User: The target is an NADPH-dependent FMN reductase-like domain-containing protein from Paenibacillaceae.
Target sequence: MNITIIAGSNHSAATSTRLSEYIKHLAVQEGHNVTLIDLYRTPLPFYSPEDTHGGHQALEGFKHALLEADGIVLATPEYHSGISGVLKNALDHVGQDHFNNKAVLSVSSAGGAVAVSSLTQLQTIVRNLHGINCPEWISIGGDQRKSFRVDVAFADIHPDVDLRVRRVVRSFLGLAQQLTASVTK
Starting minibinder: GEPDRILLDVTMKYIEELIEDITPDSNREFLEEDIMAYDQALDDAREQLPPEVVEEFEALLQRFKEAVAQ

In silico complex, binder last:
């Protein structure tokens, strides 16, 4: 399958970015074609209904990767109980054609214990885009963030955190496969 | 419709596997997060699917909550 992962962080050492890299690693191991878009490294223009940004290569690539996706992963830090501004801006550029009937996994990180408010917001946006929310989500908070520092090898991720991430990714990929099979048949 | 039914069937199968995999060493904080996520999925299913189908999911979610509480 084609899996598109959007890392919605605005800095290079983000937990949500490293977690997105791990999810890519897991999905590639399962034989999927994975596109990871890091919105810090590949920034998009600010959305305006008056400007199509024609010829903007990063925006065209972003839209194409979502259009081609069979499953979508949206990853964000939690800022003020919400998703990042860079992720919200990216989502403002796309519509139902990019998300309709596709499995979507919501992923968040926070400095505090649990980053649930941003997950609920993501799932509301996805529902409005006619995406199919994977009911399981990934929330990485507090000490769990230690597993996703850039200097930590994937083999050194805490076993409980690793078990959680692997189970949710498996569920998401299973959902994406069933939804894709129903459309293509 | 059909995508909502596929979601429910996949989710119910996954919950059944989770119930079987719970041990005394299972991380209860992650299982409580799953309960929160599944409660939201139940609310969504009530809007999209017939009551008879939703009752099946609700019953399974109750079994999961009981298994987590042990």
């Amino acid at each position: 399958m084609n899996i598109t992962i959007i890392a919605g962080s605005n800095h290079s050492a983000a937990t949500s970015t490293r977690l997105s890299e791990y999810i890519k690693h897991l999905a590639v191991q399962e034989g999927h074609n994975v596109t990871l878009i890091d919105l810090y490294r590949t920034p998009l223009p600010f959305y305006s209904p008056e400007d199509t940004h024609g010829g903007h290569q990063a925006l065209e690539g972003f839209k194409h990767a979502l259009l081609e996706a069979d499953g979508i992963v949206l990853a964000t830090p939690e800022y003020h109980s919400g998703i990042s501004g860079v992720l919200k801006n990216a989502l403002d550029h796309v519509g139902q054609d990019h998300f309709n009937n596709k499995a979507v996994l919501s992923v968040s990180s926070a400095g505090g214990a649990v980053a649930v408010s941003s997950l609920t917001q993501l799932q509301t946006i996805v529902r409005n885009l006619h995406g199919i929310n994977c009911p399981e989500w990934i929330s990485i908070g507090g000490d769990q963030r230690k597993s996703f520092r850039v200097d930590v090898a994937f083999a050194d991720i805490h076993p409980d955190v690793d078990l959680r991430v692997r189970r949710v990714v498996r569920s998401f990929l299973g959902l994406a496969q069933q939804l894709t099979a129903s459309v293509t048949k | 419709g059909e995508p909502d039914r596929i979601l429910l069937d996949v989710t119910m199968k996954y919950i059944e596997e989770l119930i079987e995999d719970i041990t005394p060493d299972s991380n209860r904080e992650f299982l409580e997060e799953d309960i929160m996520a599944y409660d939201q999925a139940l609310d969504d299913a009530r809007e999209q699917l017939p009551p008879e189908v939703v009752e099946e999911f609700e019953a399974l979610l109750q079994r999961f909550k009981e298994a987590v509480a042990q």

Advisor: Every structure and outcome here is a computed view of the interface, not a laboratory measurement.

User: Is D34Q with A41L tolerated without loss of affinity?

Advisor: No, predicted affinity falls sharply. In the binder's second helix, Asp34 forms a salt bridge with target Arg164, whereas neutral Gln34 only grazes target Glu136. Leu41 sits more firmly against target Pro135 than alanine does. The lost charge pair may be the cost, but the two replacements cannot be separated.

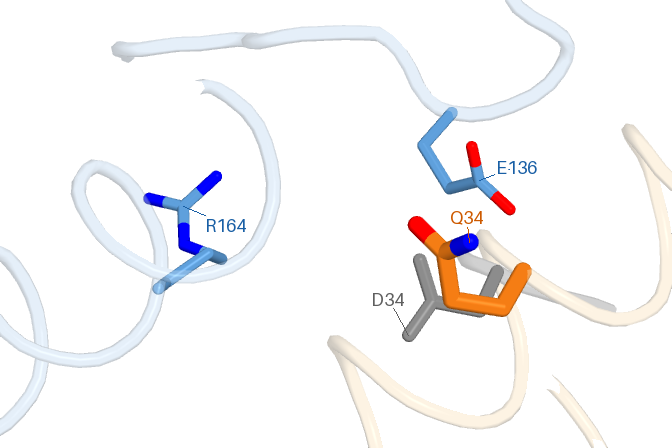
D34Q near target Glu136 and Arg164, with the old side chain gray, the new one orange and target residues blue. Here and below, any dashes link polar atoms that lie close in one sampled model; the text follows the consensus of the predictions, so the two can differ.

User: Would ordering P3F with D34E give me a better binder than I have now?

Advisor: No, a much worse one is predicted. Pro3, early in the first helix, rests against target Asn101 and Ile132, while Phe3 finds no lasting partner. Glu34 keeps the negative charge but pairs with target Arg145 instead of Arg164, and the binder docks differently. Either replacement could be responsible.

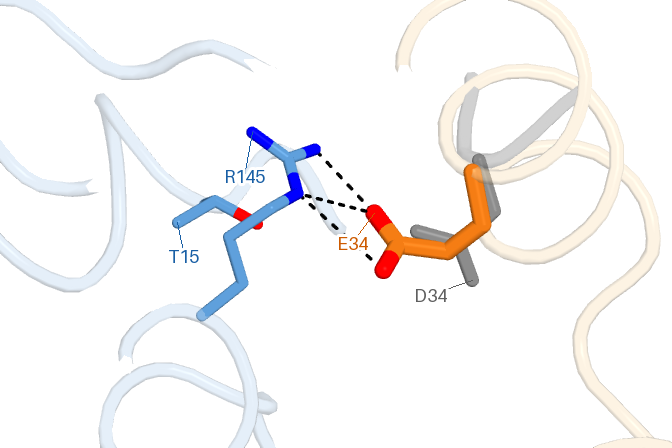
D34E near target Thr15 and Arg145, with the old binder laid onto the new pose.

User: Relative to the parent sequence, would L7I raise or lower binding?

Advisor: Lower it greatly, by prediction. Leu7 in the first helix fits against target Ile132, Pro135 and Leu175. Isoleucine loses Pro135, and binder Pro3 loses both its partners. Branching closer to the backbone probably suits this hydrophobic patch less well.

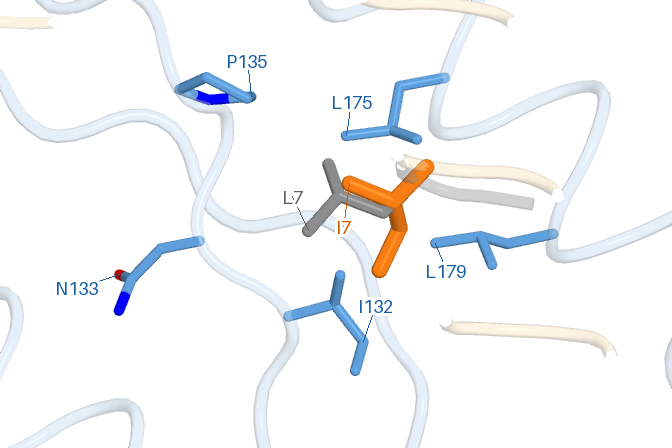
L7I among target Ile132, Pro135 and Leu175.

User: Sort Y38W with Q40D into one of three bins: stronger binder, weaker binder, or no change.

Advisor: No change is predicted. Tyr38 in the second helix touches target Pro135 and hydrogen-bonds to target Glu136. Tryptophan gives up Pro135 but keeps the bond, presumably through its ring NH. Gln40 only skims target Gln123 and Arg127, so Asp40's lack of contact may cost little. The parent sequence stays.

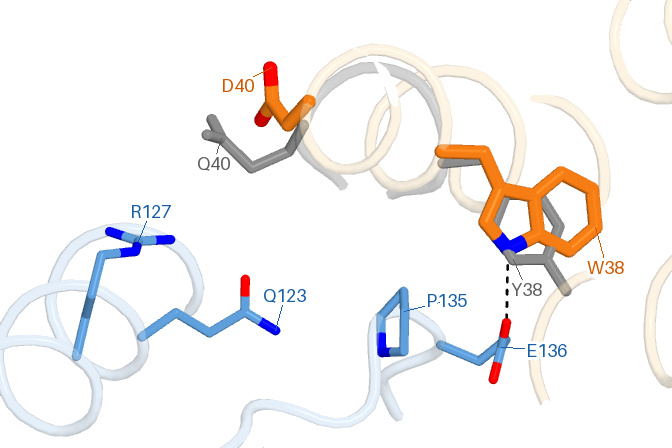
Y38W and Q40D with target Gln123, Arg127, Pro135 and Glu136.

User: Does affinity survive A37E?

Advisor: No, a large loss is predicted. Ala37 in the second helix lies against target Trp137, and with glutamate the binder has no reliable placement. A long, charged side chain probably cannot fit there.

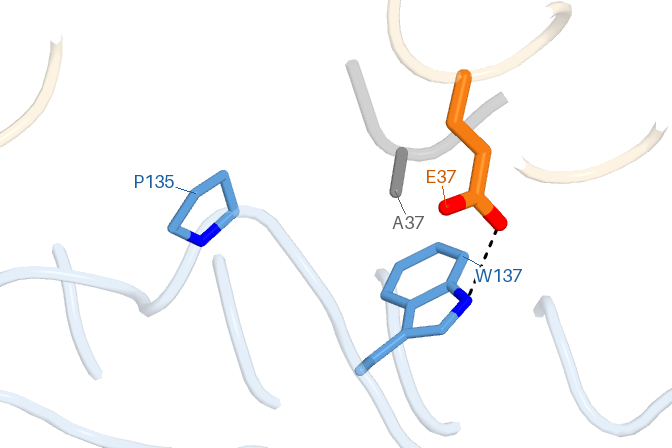
A37E beside target Pro135 and Trp137.

User: Would ordering P3R get me a better binder?

Advisor: No, it is modelled as far worse. Arg3 keeps proline's contact with target Asn101 but trades Ile132 for Leu179, and forms no salt bridge. Compact, rigid proline may suit both this surface and the start of the helix better.

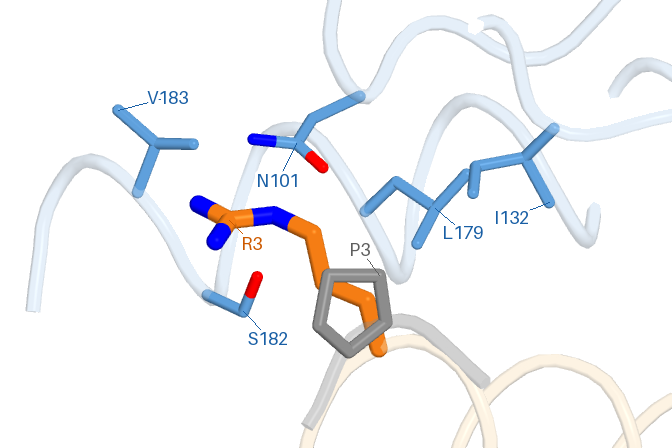
P3R near target Asn101, Ile132 and Leu179.

User: Should L7P raise or lower binding?

Advisor: It is expected to lower it steeply. Leucine's contacts with target Ile132, Pro135 and Leu175 give way to an uncertain docking. Proline lacks leucine's reach and a backbone NH, so it probably also disrupts the helix.

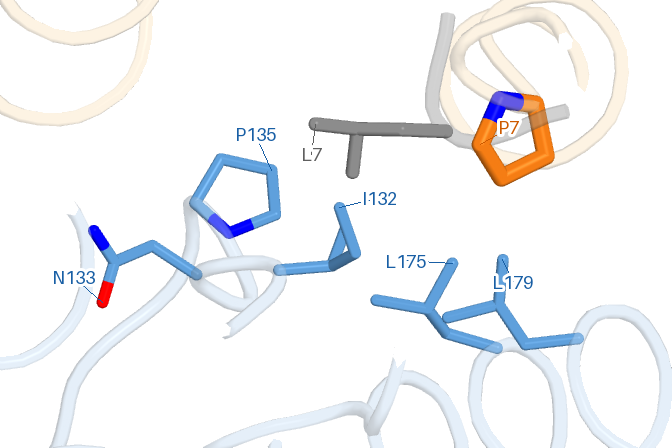
L7P laid onto the earlier design's pose, near target Ile132, Pro135 and Leu175.

User: Stronger, weaker or no change for F30V with Y38F?

Advisor: Much weaker, as predicted, with no dependable binding arrangement. Phe30 in the second helix covers target Gln144, Asp160, Val161 and Arg164, a span valine is probably too small for. Phe38 lacks the hydroxyl that bonds to target Glu136. This candidate cannot apportion the blame.

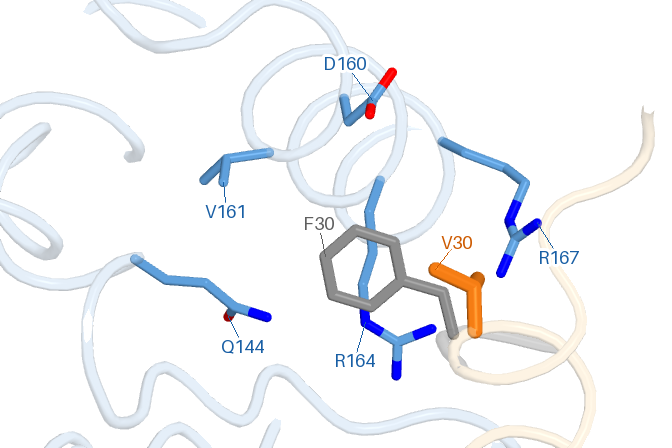
F30V near target Gln144, Asp160, Val161 and Arg164.

User: Is V10F with E29G tolerated?

Advisor: Yes, and predicted affinity even improves. Val10 in the first helix touches target Leu175 and Gln178. Phenylalanine keeps both and extends to Ser171 and Gly174, where glycine's missing side chain plausibly leaves room for a ring. Position 29 has no lasting contact either way. Binder Glu33 also gains a hydrogen bond to target Trp137. The ring is the likelier cause, though it is not isolated, and both replacements enter the parent sequence.

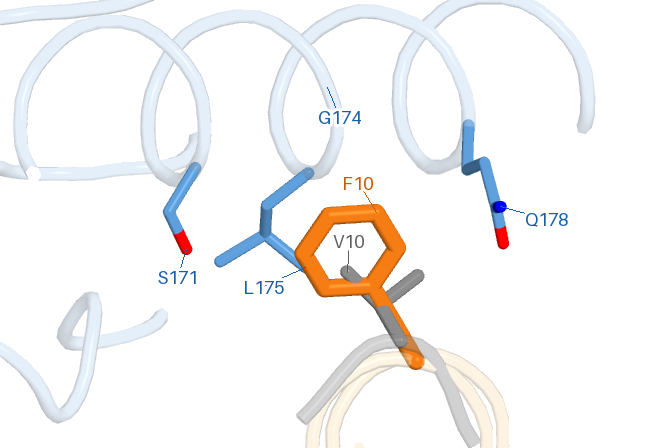
V10F against target Ser171, Gly174, Leu175 and Gln178.

User: Would I get a better binder by ordering L31A with Y38H?

Advisor: No, a far worse one is expected. His38 still hydrogen-bonds to target Glu136 but loses Pro135. Leu31 has no regular target contact, and Ala31 just brushes target Arg164, while neighboring binder Phe30 loses Asp160 and Arg164. Leucine may support the binder's own fold, but either replacement could be at fault.

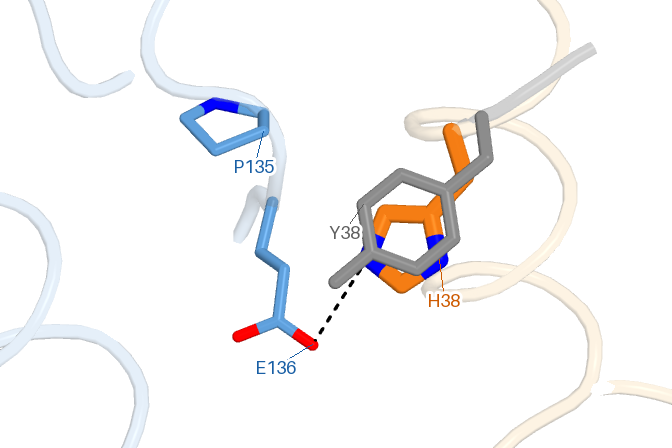
Y38H beside target Pro135 and Glu136.

User: Against the parent sequence, would F10V with Y14M raise or lower binding?

Advisor: Lower it considerably, the predictions say. Val10 retains only target Leu175 from the ring's patch. Met14, a turn further along, keeps tyrosine's contacts with target Glu136 and Ser171 and adds Pro135. Undoing the aromatic coverage at 10 plausibly hurts, and methionine's share is unknown.

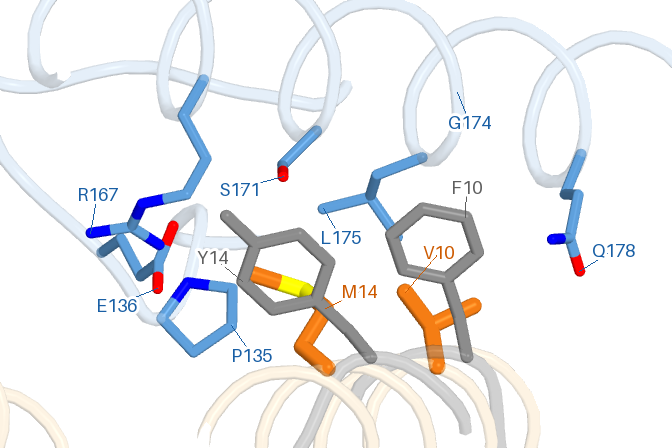
Y14M and F10V with target Pro135, Glu136, Ser171 and Leu175.

User: Which bin for A37G: stronger, weaker or no change?

Advisor: A stronger binder is predicted. Glycine only grazes target Pro135 and Trp137, where alanine presses against Trp137. Elsewhere, binder Tyr14 bonds to the backbone of target Arg167, binder Leu18 meets that arginine, and the backbone of binder Phe30 bonds to target Arg164. Removing the methyl may let the helices settle better, consistent with glutamate's poor showing here. A37G joins the parent sequence.

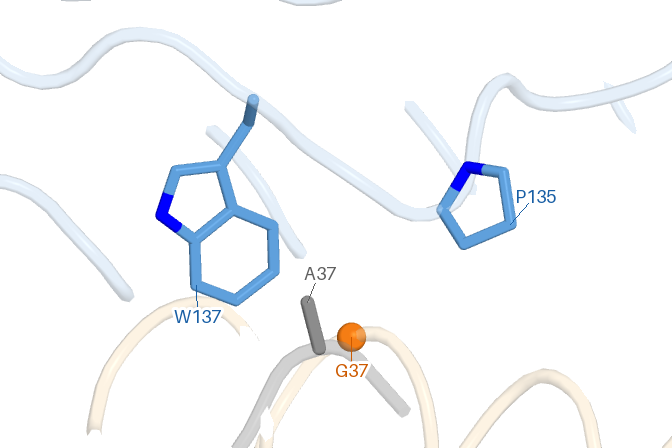
A37G beside target Pro135 and Trp137.

User: Can L7E be made without losing affinity?

Advisor: No, computed affinity drops heavily. Glu7 forms a salt bridge with target Arg127 and hydrogen bonds with Asn133, but abandons Pro135 and Leu175. The binder slides, and its Pro3 loses contact. The new polar bonds apparently cannot make up for leucine's hydrophobic fit.

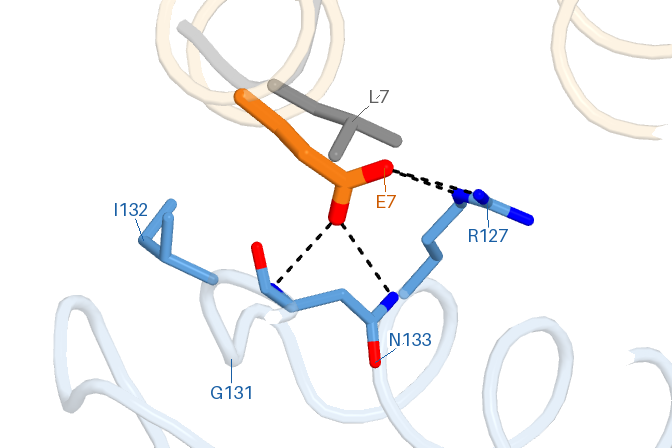
L7E near target Arg127, Ile132 and Asn133, with the old binder laid onto the new pose.

User: Would ordering I6T with D34H improve on what I have?

Advisor: No, the prediction is much worse, and the binder cannot be placed with confidence. Ile6 in the first helix lies against target Gln178 and Leu179, and Asp34 now pairs with both target Arg164 and Arg167. Threonine is less hydrophobic and histidine lacks the negative charge, so either could matter.

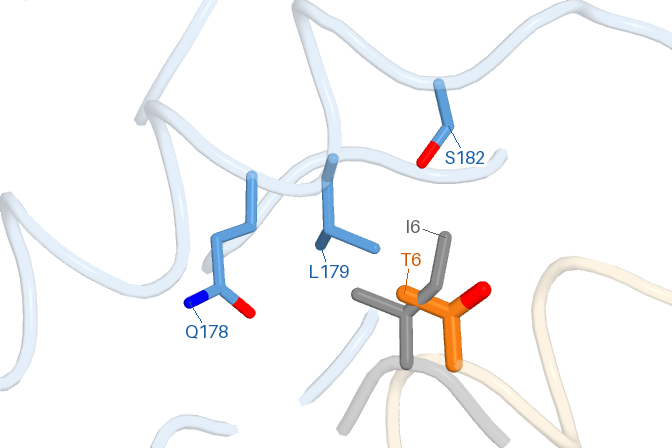
I6T near target Gln178, Leu179 and Ser182.

User: Would Y38F alone raise or lower binding?

Advisor: Lower it markedly, according to the prediction. The ring still touches target Pro135 and Glu136, but its hydrogen bond to Glu136 is gone, and binder Asp34 now sits near that like-charged glutamate. The hydroxyl appears important, which fits the tolerance for tryptophan, another donor. The histidine candidate shows that keeping the bond is no guarantee.

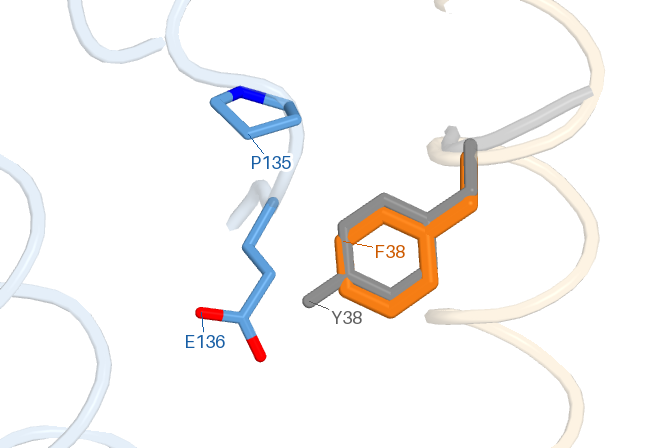
Y38F beside target Pro135 and Glu136.

User: Sort E2L with D34N: stronger, weaker or no change?

Advisor: Weaker, by prediction. Glu2, near the binder's N-terminus, skims target Ser182, and Leu2 has no stable contact. Asn34 offers one hydrogen bond to target Arg164 in place of salt bridges to Arg164 and Arg167. Losing the charge is the likelier cause, though it is not isolated.

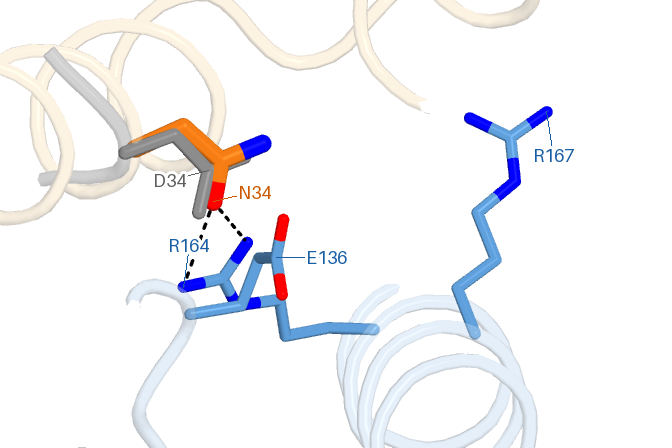
D34N near target Glu136, Arg164 and Arg167.

User: Is F10Y tolerated?

Advisor: Yes, with predicted affinity about unchanged. Tyrosine covers the same target Ser171, Gly174, Leu175 and Gln178 and adds a hydrogen bond to the Ser171 backbone. That bond may merely repay the water its hydroxyl gives up. The parent sequence keeps Phe10.

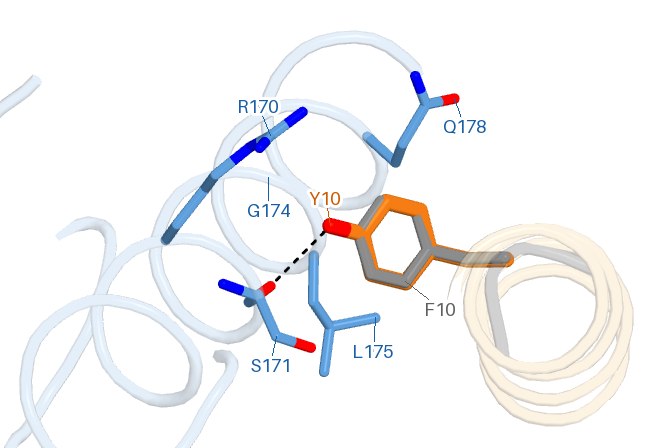
F10Y against target Ser171, Gly174, Leu175 and Gln178.

User: Would ordering E2K give me a better binder?

Advisor: No, an equivalent one is predicted. Lysine, like glutamate, only brushes target Ser182, so charge at this edge seems unimportant. Glu2 stays.

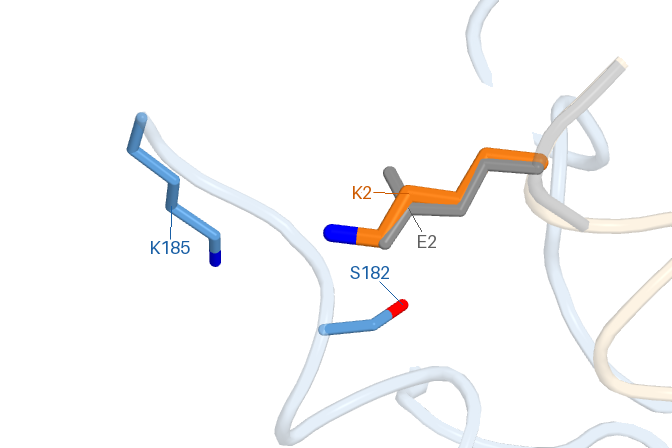
E2K near target Ser182 and Lys185.

User: Which design is best overall, and what does this target want?

Advisor: The best carries V10F, E29G and A37G, and is predicted to bind far better than the start, with a confidently modelled interface.
Final sequence: GEPDRILLDFTMKYIEELIEDITPDSNRGFLEEDIMGYDQALDDAREQLPPEVVEEFEALLQRFKEAVAQ

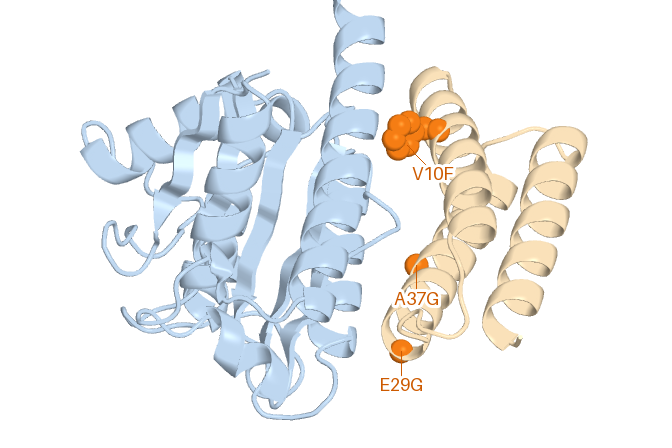
The final complex, with the target pale blue, the binder pale orange and side chains that differ from the start as orange spheres.

On the binder's first helix, the predictions favor proline at 3, leucine at 7 against target Ile132, Pro135 and Leu175, and phenylalanine or tyrosine at 10 over target Gly174. Ile6 and Tyr14 look worth keeping, though each changes only alongside another replacement. Position 2 accepts either charge.

On the second helix, they favor glycine at 37 beside target Trp137, and a large aromatic hydrogen-bond donor at 38 for target Glu136. Paired replacements also point, less firmly, to Phe30 and to Asp34 by target Arg164 and Arg167. Binder Asp44 pairs with target Arg127 but is untested.

The predictions argue against arginine at 3, isoleucine, proline or glutamate at 7, a long charged side chain at 37 and phenylalanine at 38, and against trading a snug hydrophobic fit for extra polar bonds.